# Redesigning a nanobody against a DUF1289 protein

Our target is a DUF1289 domain-containing protein from Acetobacteraceae.

Target sequence: MAGMASPCIDICKYDEETGWCLGCGMTRKDKKHWKKEKERRPDIRSALPDRMVALAAAGHRIGKDAKRKKA

Starting nanobody, numbered sequentially rather than by an antibody scheme: QVQLVESGGGSVQAGGSLRLSCVASGDISSIIRLGWFRQAPGKEREGVAALILIGRPTYYADSVKGRFTVSLDNAKNTVYLQMNSLKPEDTALYYCAAKVSPGYRWSEAEGYDYWGQGTQVTVSA

Structure prediction before any mutation:
Amino acid sequence: MAGMASPCIDICKYDEETGWCLGCGMTRKDKKHWKKEKERRPDIRSALPDRMVALAAAGHRIGKDAKRKKA
Amino acid sequence: QVQLVESGGGSVQAGGSLRLSCVASGDISSIIRLGWFRQAPGKEREGVAALILIGRPTYYADSVKGRFTVSLDNAKNTVYLQMNSLKPEDTALYYCAAKVSPGYRWSEAEGYDYWGQGTQVTVSA
């Protein structure tokens, strides 16, 4: 089954203020839409880079570094 | 080299509103985060609100959520703190702060590079 690769990296941590995943920038709603509504994928993906920069500027560990220190 | 000047402090009764202003000047293009802090007598300085320049997400301390709003007017290089439904517990010296480098959580004062001298807010019962 071919499909567009998900931005999700299985980090289940969210910034409470924005709702953005610290791993990929998607909200819980974005992750649901990604799975169910393929036509939304380009809009979801295009928003993520700025969110990740903003999360880092807010002081969060982001991407793969969003896990606890001890791997 | 960033200068920050707060204004808009004053005395109000509980339930009132104030809007604080912070005018930034100098090398302001390097700012990535603007924050508001407060310090009451006998207490540690605490983060109140912050605004991230890219994307404009905002952050608030739990004690002020729903009552305070931070905003930015780029044309005037001014960040605002709208304070509604004020309580006596909000009495403090309020500071504007700017960060030009990454790191530190939005609420950690140690992470901010530039500070204003503060404006007093006093809320009487």

Every structure and binding outcome here is a computed prediction, not an experimental measurement.

## Trial 1: P102Y + R105Y

We begin in the binder's CDR3 with P102Y + R105Y, which is predicted to boost binding. P102 has no stable contact, whereas Y102 rests against target A56 and A57. R105 only grazes target A58, G59 and H60, whereas Y105 settles onto G59 and H60. Broad rings plausibly suit the exposed surface around alanine and glycine, though we cannot divide the credit. This design becomes the parent, the running best we build on.

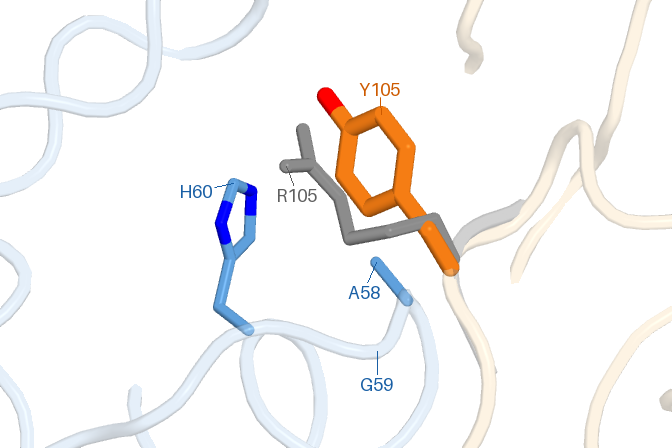
R105Y beside target A58, G59 and H60, with the old side chain gray, the new one orange and target residues blue. Only one of the repeated predictions is pictured each time, with dashes for its possible hydrogen bonds; the text follows the consensus of the predictions, so the two can differ.

## Trial 2: Y104G + D113N

With Y104G + D113N, also in CDR3, predicted affinity decreases sharply. In the parent, Y104 just brushes target A58 and G59 and D113 makes no lasting contact, so the contacts don't explain why the variant cannot be reliably placed. Perhaps glycine loosens the loop.

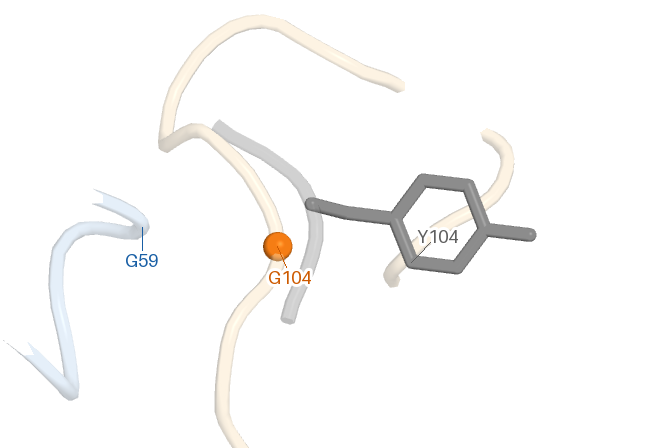
Y104G overlaid on the parent's pose, near target G59.

## Trial 3: I52W

The CDR2 substitution I52W is predicted to diminish binding greatly. Binder I52 fits against A54, A57 and A58 on the target's helix, and with tryptophan no convincing complex forms. The larger ring probably lacks room against these alanines.

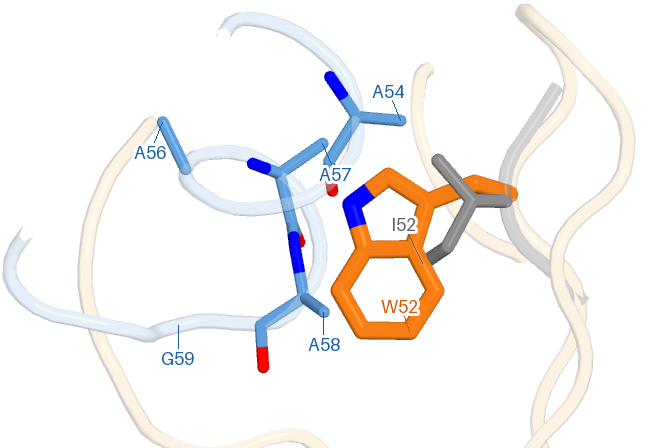
I52W on the parent's pose, with target A54, A57 and A58.

## Trial 4: R33A + Y104E

R33A + Y104E, spanning CDR1 and CDR3, is superior by the score. Binder R33 donates hydrogen bonding to the backbone of target A57 and A58, which alanine gives up. E104, like the tyrosine before it, only skims target A58 and G59. Meanwhile binder W106 gains packing against target A58. Removing the long arginine may let the tryptophan settle, but neither substitution is tested alone. Both go into the new parent.

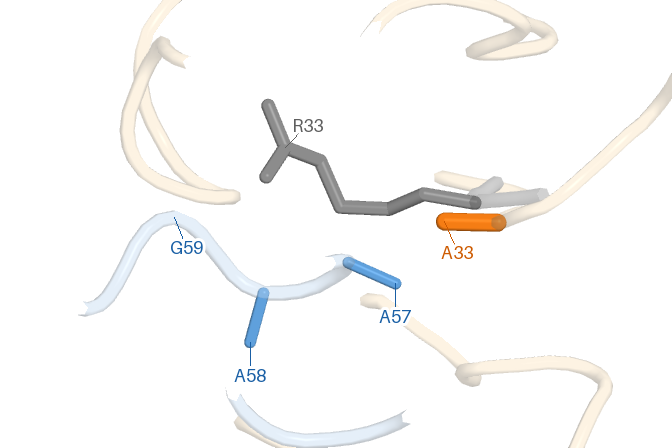
R33A beside target A57, A58 and G59.

## Trial 5: I54V + Y102L

I54V + Y102L leaves predicted affinity essentially unchanged. In CDR2, the shorter valine keeps target D50 and V53 but loses A54. In CDR3, leucine keeps target A56 but loses A57. These smaller hydrophobic side chains apparently preserve enough packing. We stay with the parent.

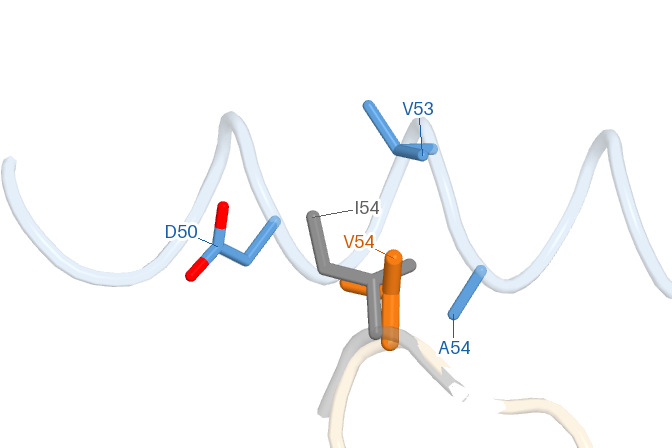
I54V beside target D50, V53 and A54.

## Trial 6: T58N + W106V

T58N + W106V is far inferior by the score. Binder T58, in CDR2, lightly touches target E17, while W106 both packs against target A58 and shares a backbone hydrogen bond with it. The variant has no dependable placement. Valine has the same backbone groups, so the lost ring is a likely cause, although T58N may contribute.

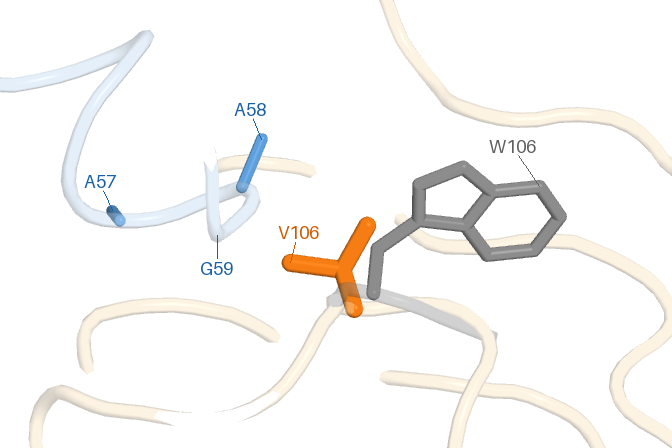
W106V on the parent's pose, with target A57, A58 and G59.

## Trial 7: I32L + K99F

Predicted affinity decreases steeply with I32L + K99F. Binder I32, in CDR1, leans on target A57, which K99 of CDR3 scarcely reaches. Altered branching or a bulky ring might crowd this spot, but the variant's position is too uncertain to tell.

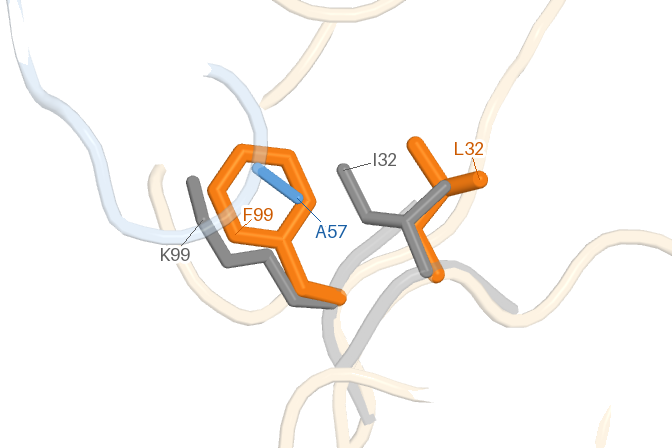
I32L + K99F on the parent's pose, around target A57.

## Trial 8: P57G

P57G, in CDR2, is predicted to diminish binding. The binder's proline nestles against target T18, W20 and A54, while glycine holds no steady contact. The cost probably reflects lost packing, and perhaps a more flexible loop.

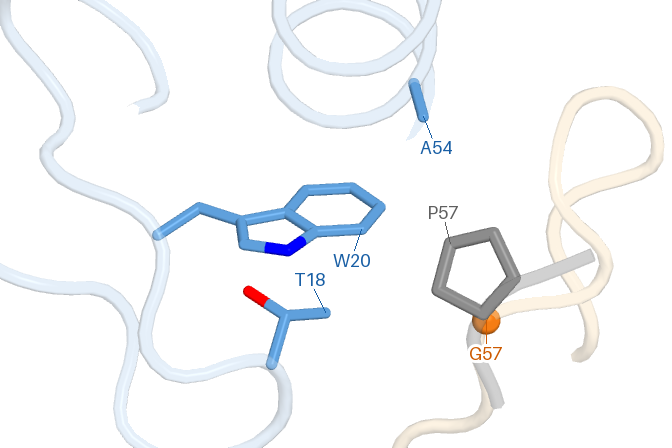
P57G beside target T18, W20 and A54.

## Trial 9: P57K + W106Y

For P57K + W106Y, we see a large decrease in predicted affinity. Lysine replaces the compact ring lying against target T18, W20 and A54, and tyrosine shrinks the aromatic group on target A58. No clear binding mode remains, and either change could be responsible.

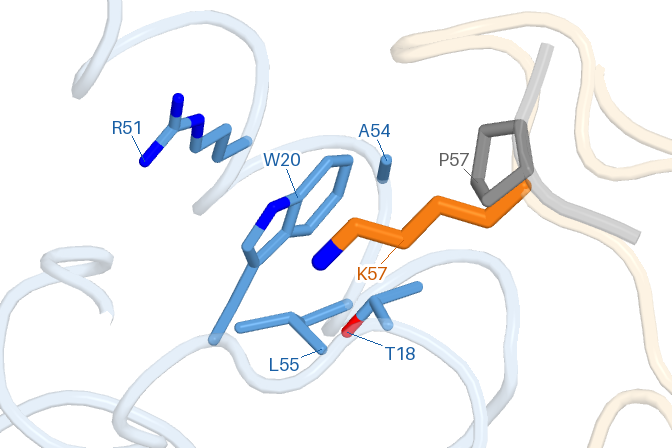
P57K on the parent's pose, with target T18, W20 and A54.

## Trial 10: I54S

By the score, I54S is far inferior to the parent. Binder I54 covers target D50, V53 and A54, and with serine the nanobody finds no well-defined position. Since valine is tolerated in trial 5, serine is probably too small and polar for this stretch of helix.

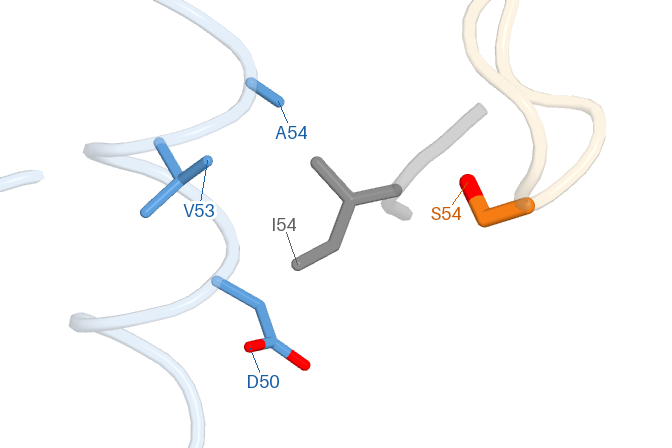
I54S on the parent's pose, with target D50, V53 and A54.

## Trial 11: Y102R

Y102R is predicted to diminish binding severely. The binder's tyrosine lies over target A56 and A57, whereas the arginine variant cannot be placed with confidence. Alanine methyl groups offer nothing to balance a charge, which may be why tyrosine and leucine fit here and arginine does not.

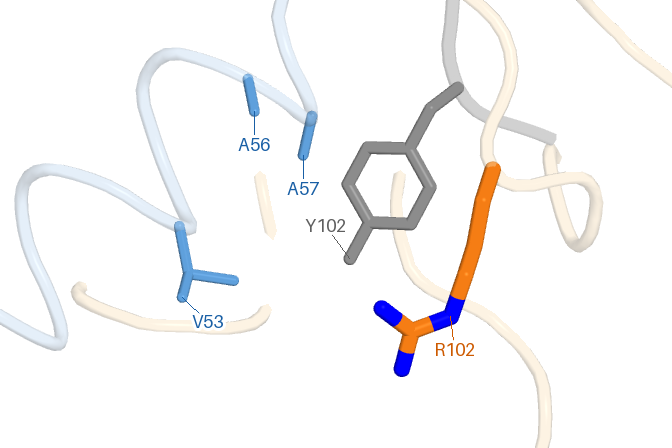
Y102R on the parent's pose, with target V53, A56 and A57.

## Trial 12: I54L + W106A

With I54L + W106A, predicted affinity decreases greatly, and the arrangement of the complex becomes uncertain. Leucine stays hydrophobic but reshapes the side chain facing target D50, V53 and A54. Alanine removes the ring on target A58. That more drastic change is the likelier culprit, though this pair cannot prove it.

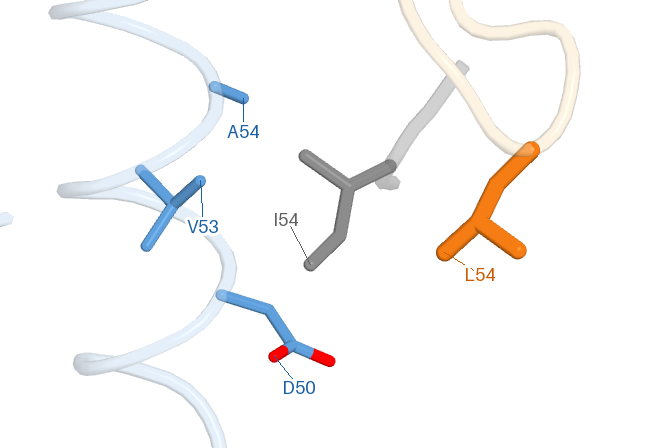
I54L on the parent's pose, with target D50, V53 and A54.

## Trial 13: G55L

G55L, in CDR2, is predicted to boost binding. The binder's glycine has no persistent contact, but leucine reaches target W20, D50 and R51. It probably buries part of the tryptophan ring along with the carbon portions of the charged side chains. Here the gain belongs to a single substitution, and we carry it into the new parent.

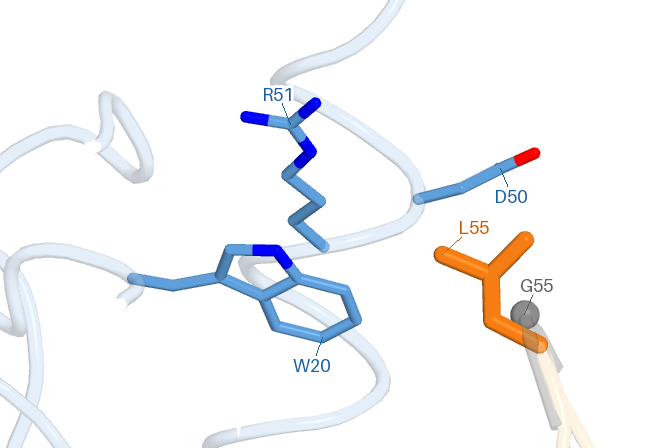
G55L beside target W20, D50 and R51.

## Trial 14: K99T + Y102L

The CDR3 pair K99T + Y102L is far inferior by the score and yields no trustworthy placement. In the parent, K99 hardly touches target A57, while Y102 covers target A56 and A57. Y102L is tolerated in trial 5, albeit in another background, so suspicion falls on K99T. The lysine's slight contact doesn't explain this, but it may support the loop's shape.

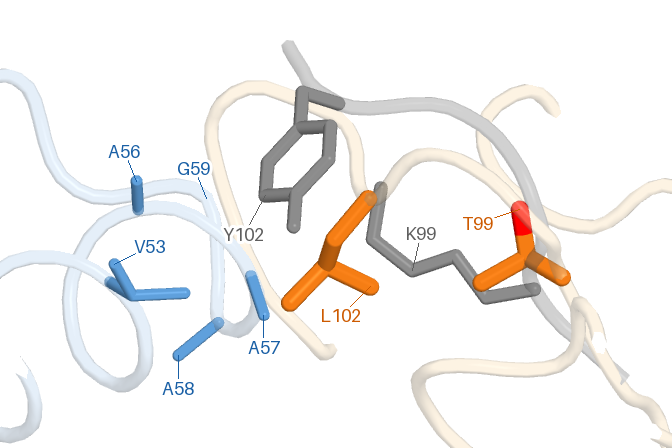
K99T + Y102L on the parent's pose, with target A56 and A57.

## Trial 15: I52K + I54R

I52K + I54R is predicted to diminish binding drastically. Together, the binder's isoleucines cover target D50, V53, A54, A57 and A58, and their replacements give no credible complex. Burying long, charged side chains on this mostly nonpolar face is probably costly, even with target D50 nearby.

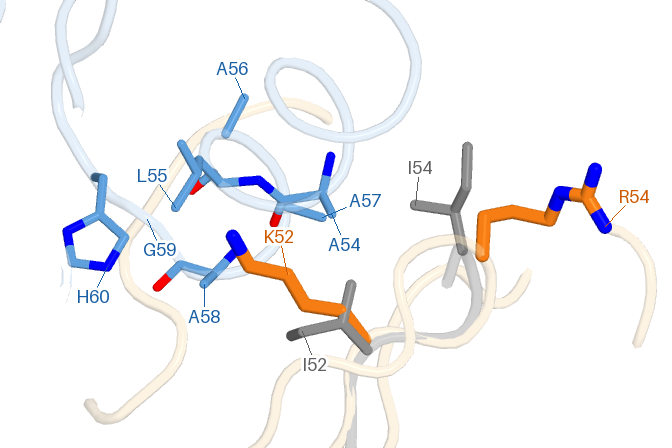
I52K + I54R on the parent's pose, with target A54, A57 and A58.

## Trial 16: L55Y + W106F

Predicted affinity decreases sharply for L55Y + W106F, with no settled binding mode. Tyrosine may be too bulky where binder L55 meets target W20, D50 and R51. Alternatively, phenylalanine may be unable to stand in for tryptophan against target A58.

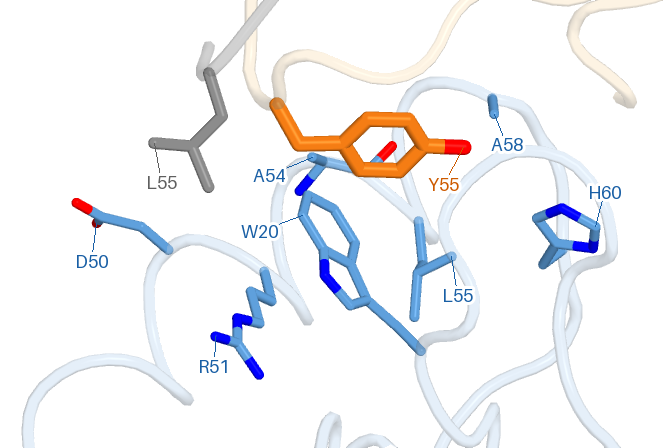
Binder L55Y on the parent's pose, with target W20, D50 and R51.

## Trial 17: Y59S

Y59S, in CDR2, is greatly inferior by the score. The binder's tyrosine hydrogen-bonds to target D15 and lies against target D15, E17 and A58. The variant has no reliable position. Serine keeps a hydroxyl, but presumably lacks the reach and packing surface that the ring provides.

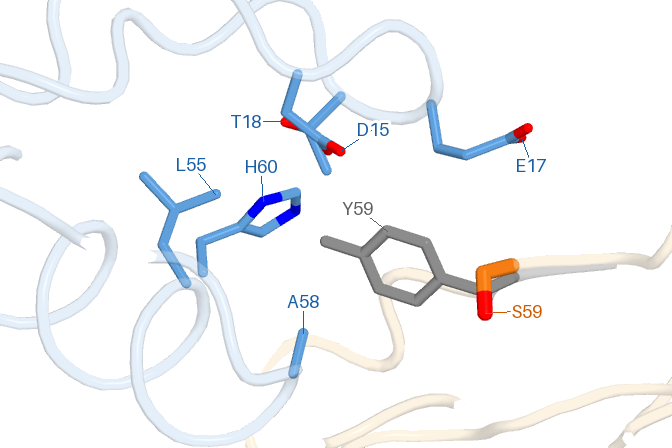
Y59S on the parent's pose, with target D15, E17 and A58.

## R33A + G55L + P102Y + Y104E + R105Y

Our best design comes from trial 13. It is far superior to the start by the score, and its predicted interface is moderately confident.

Final sequence: QVQLVESGGGSVQAGGSLRLSCVASGDISSIIALGWFRQAPGKEREGVAALILILRPTYYADSVKGRFTVSLDNAKNTVYLQMNSLKPEDTALYYCAAKVSYGEYWSEAEGYDYWGQGTQVTVSA

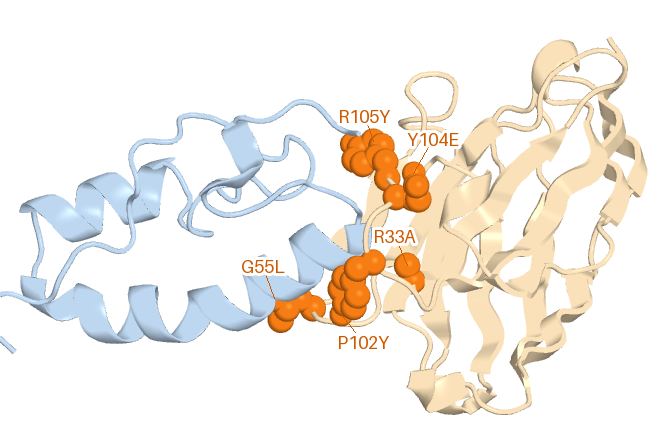
The whole final complex, with the target pale blue, the binder pale orange and side chains that differ from the start as orange spheres.

So what does this target want? The predictions favor close hydrophobic packing on its alanine-rich helix, through binder I32, I52 and I54, with valine tolerated at 54. Beside target W20, they favor leucine at binder position 55 and proline at 57.

They also favor aromatic rings on the binder: Y102 over target A56 and A57, where leucine can serve too, Y105 over target G59 and H60, and W106 on target A58. Binder Y59 adds a hydrogen bond to target D15. The framework's K65 forms a salt bridge with target E17, though no trial tests it.

The predictions disfavor tryptophan at binder position 52, serine at 54 or 59, glycine at 57, and positive charge at 102 or at 52 and 54 together. Binder K99 and W106 look worth keeping, since every variant that replaces either is predicted to bind far more weakly, although each also carries another substitution.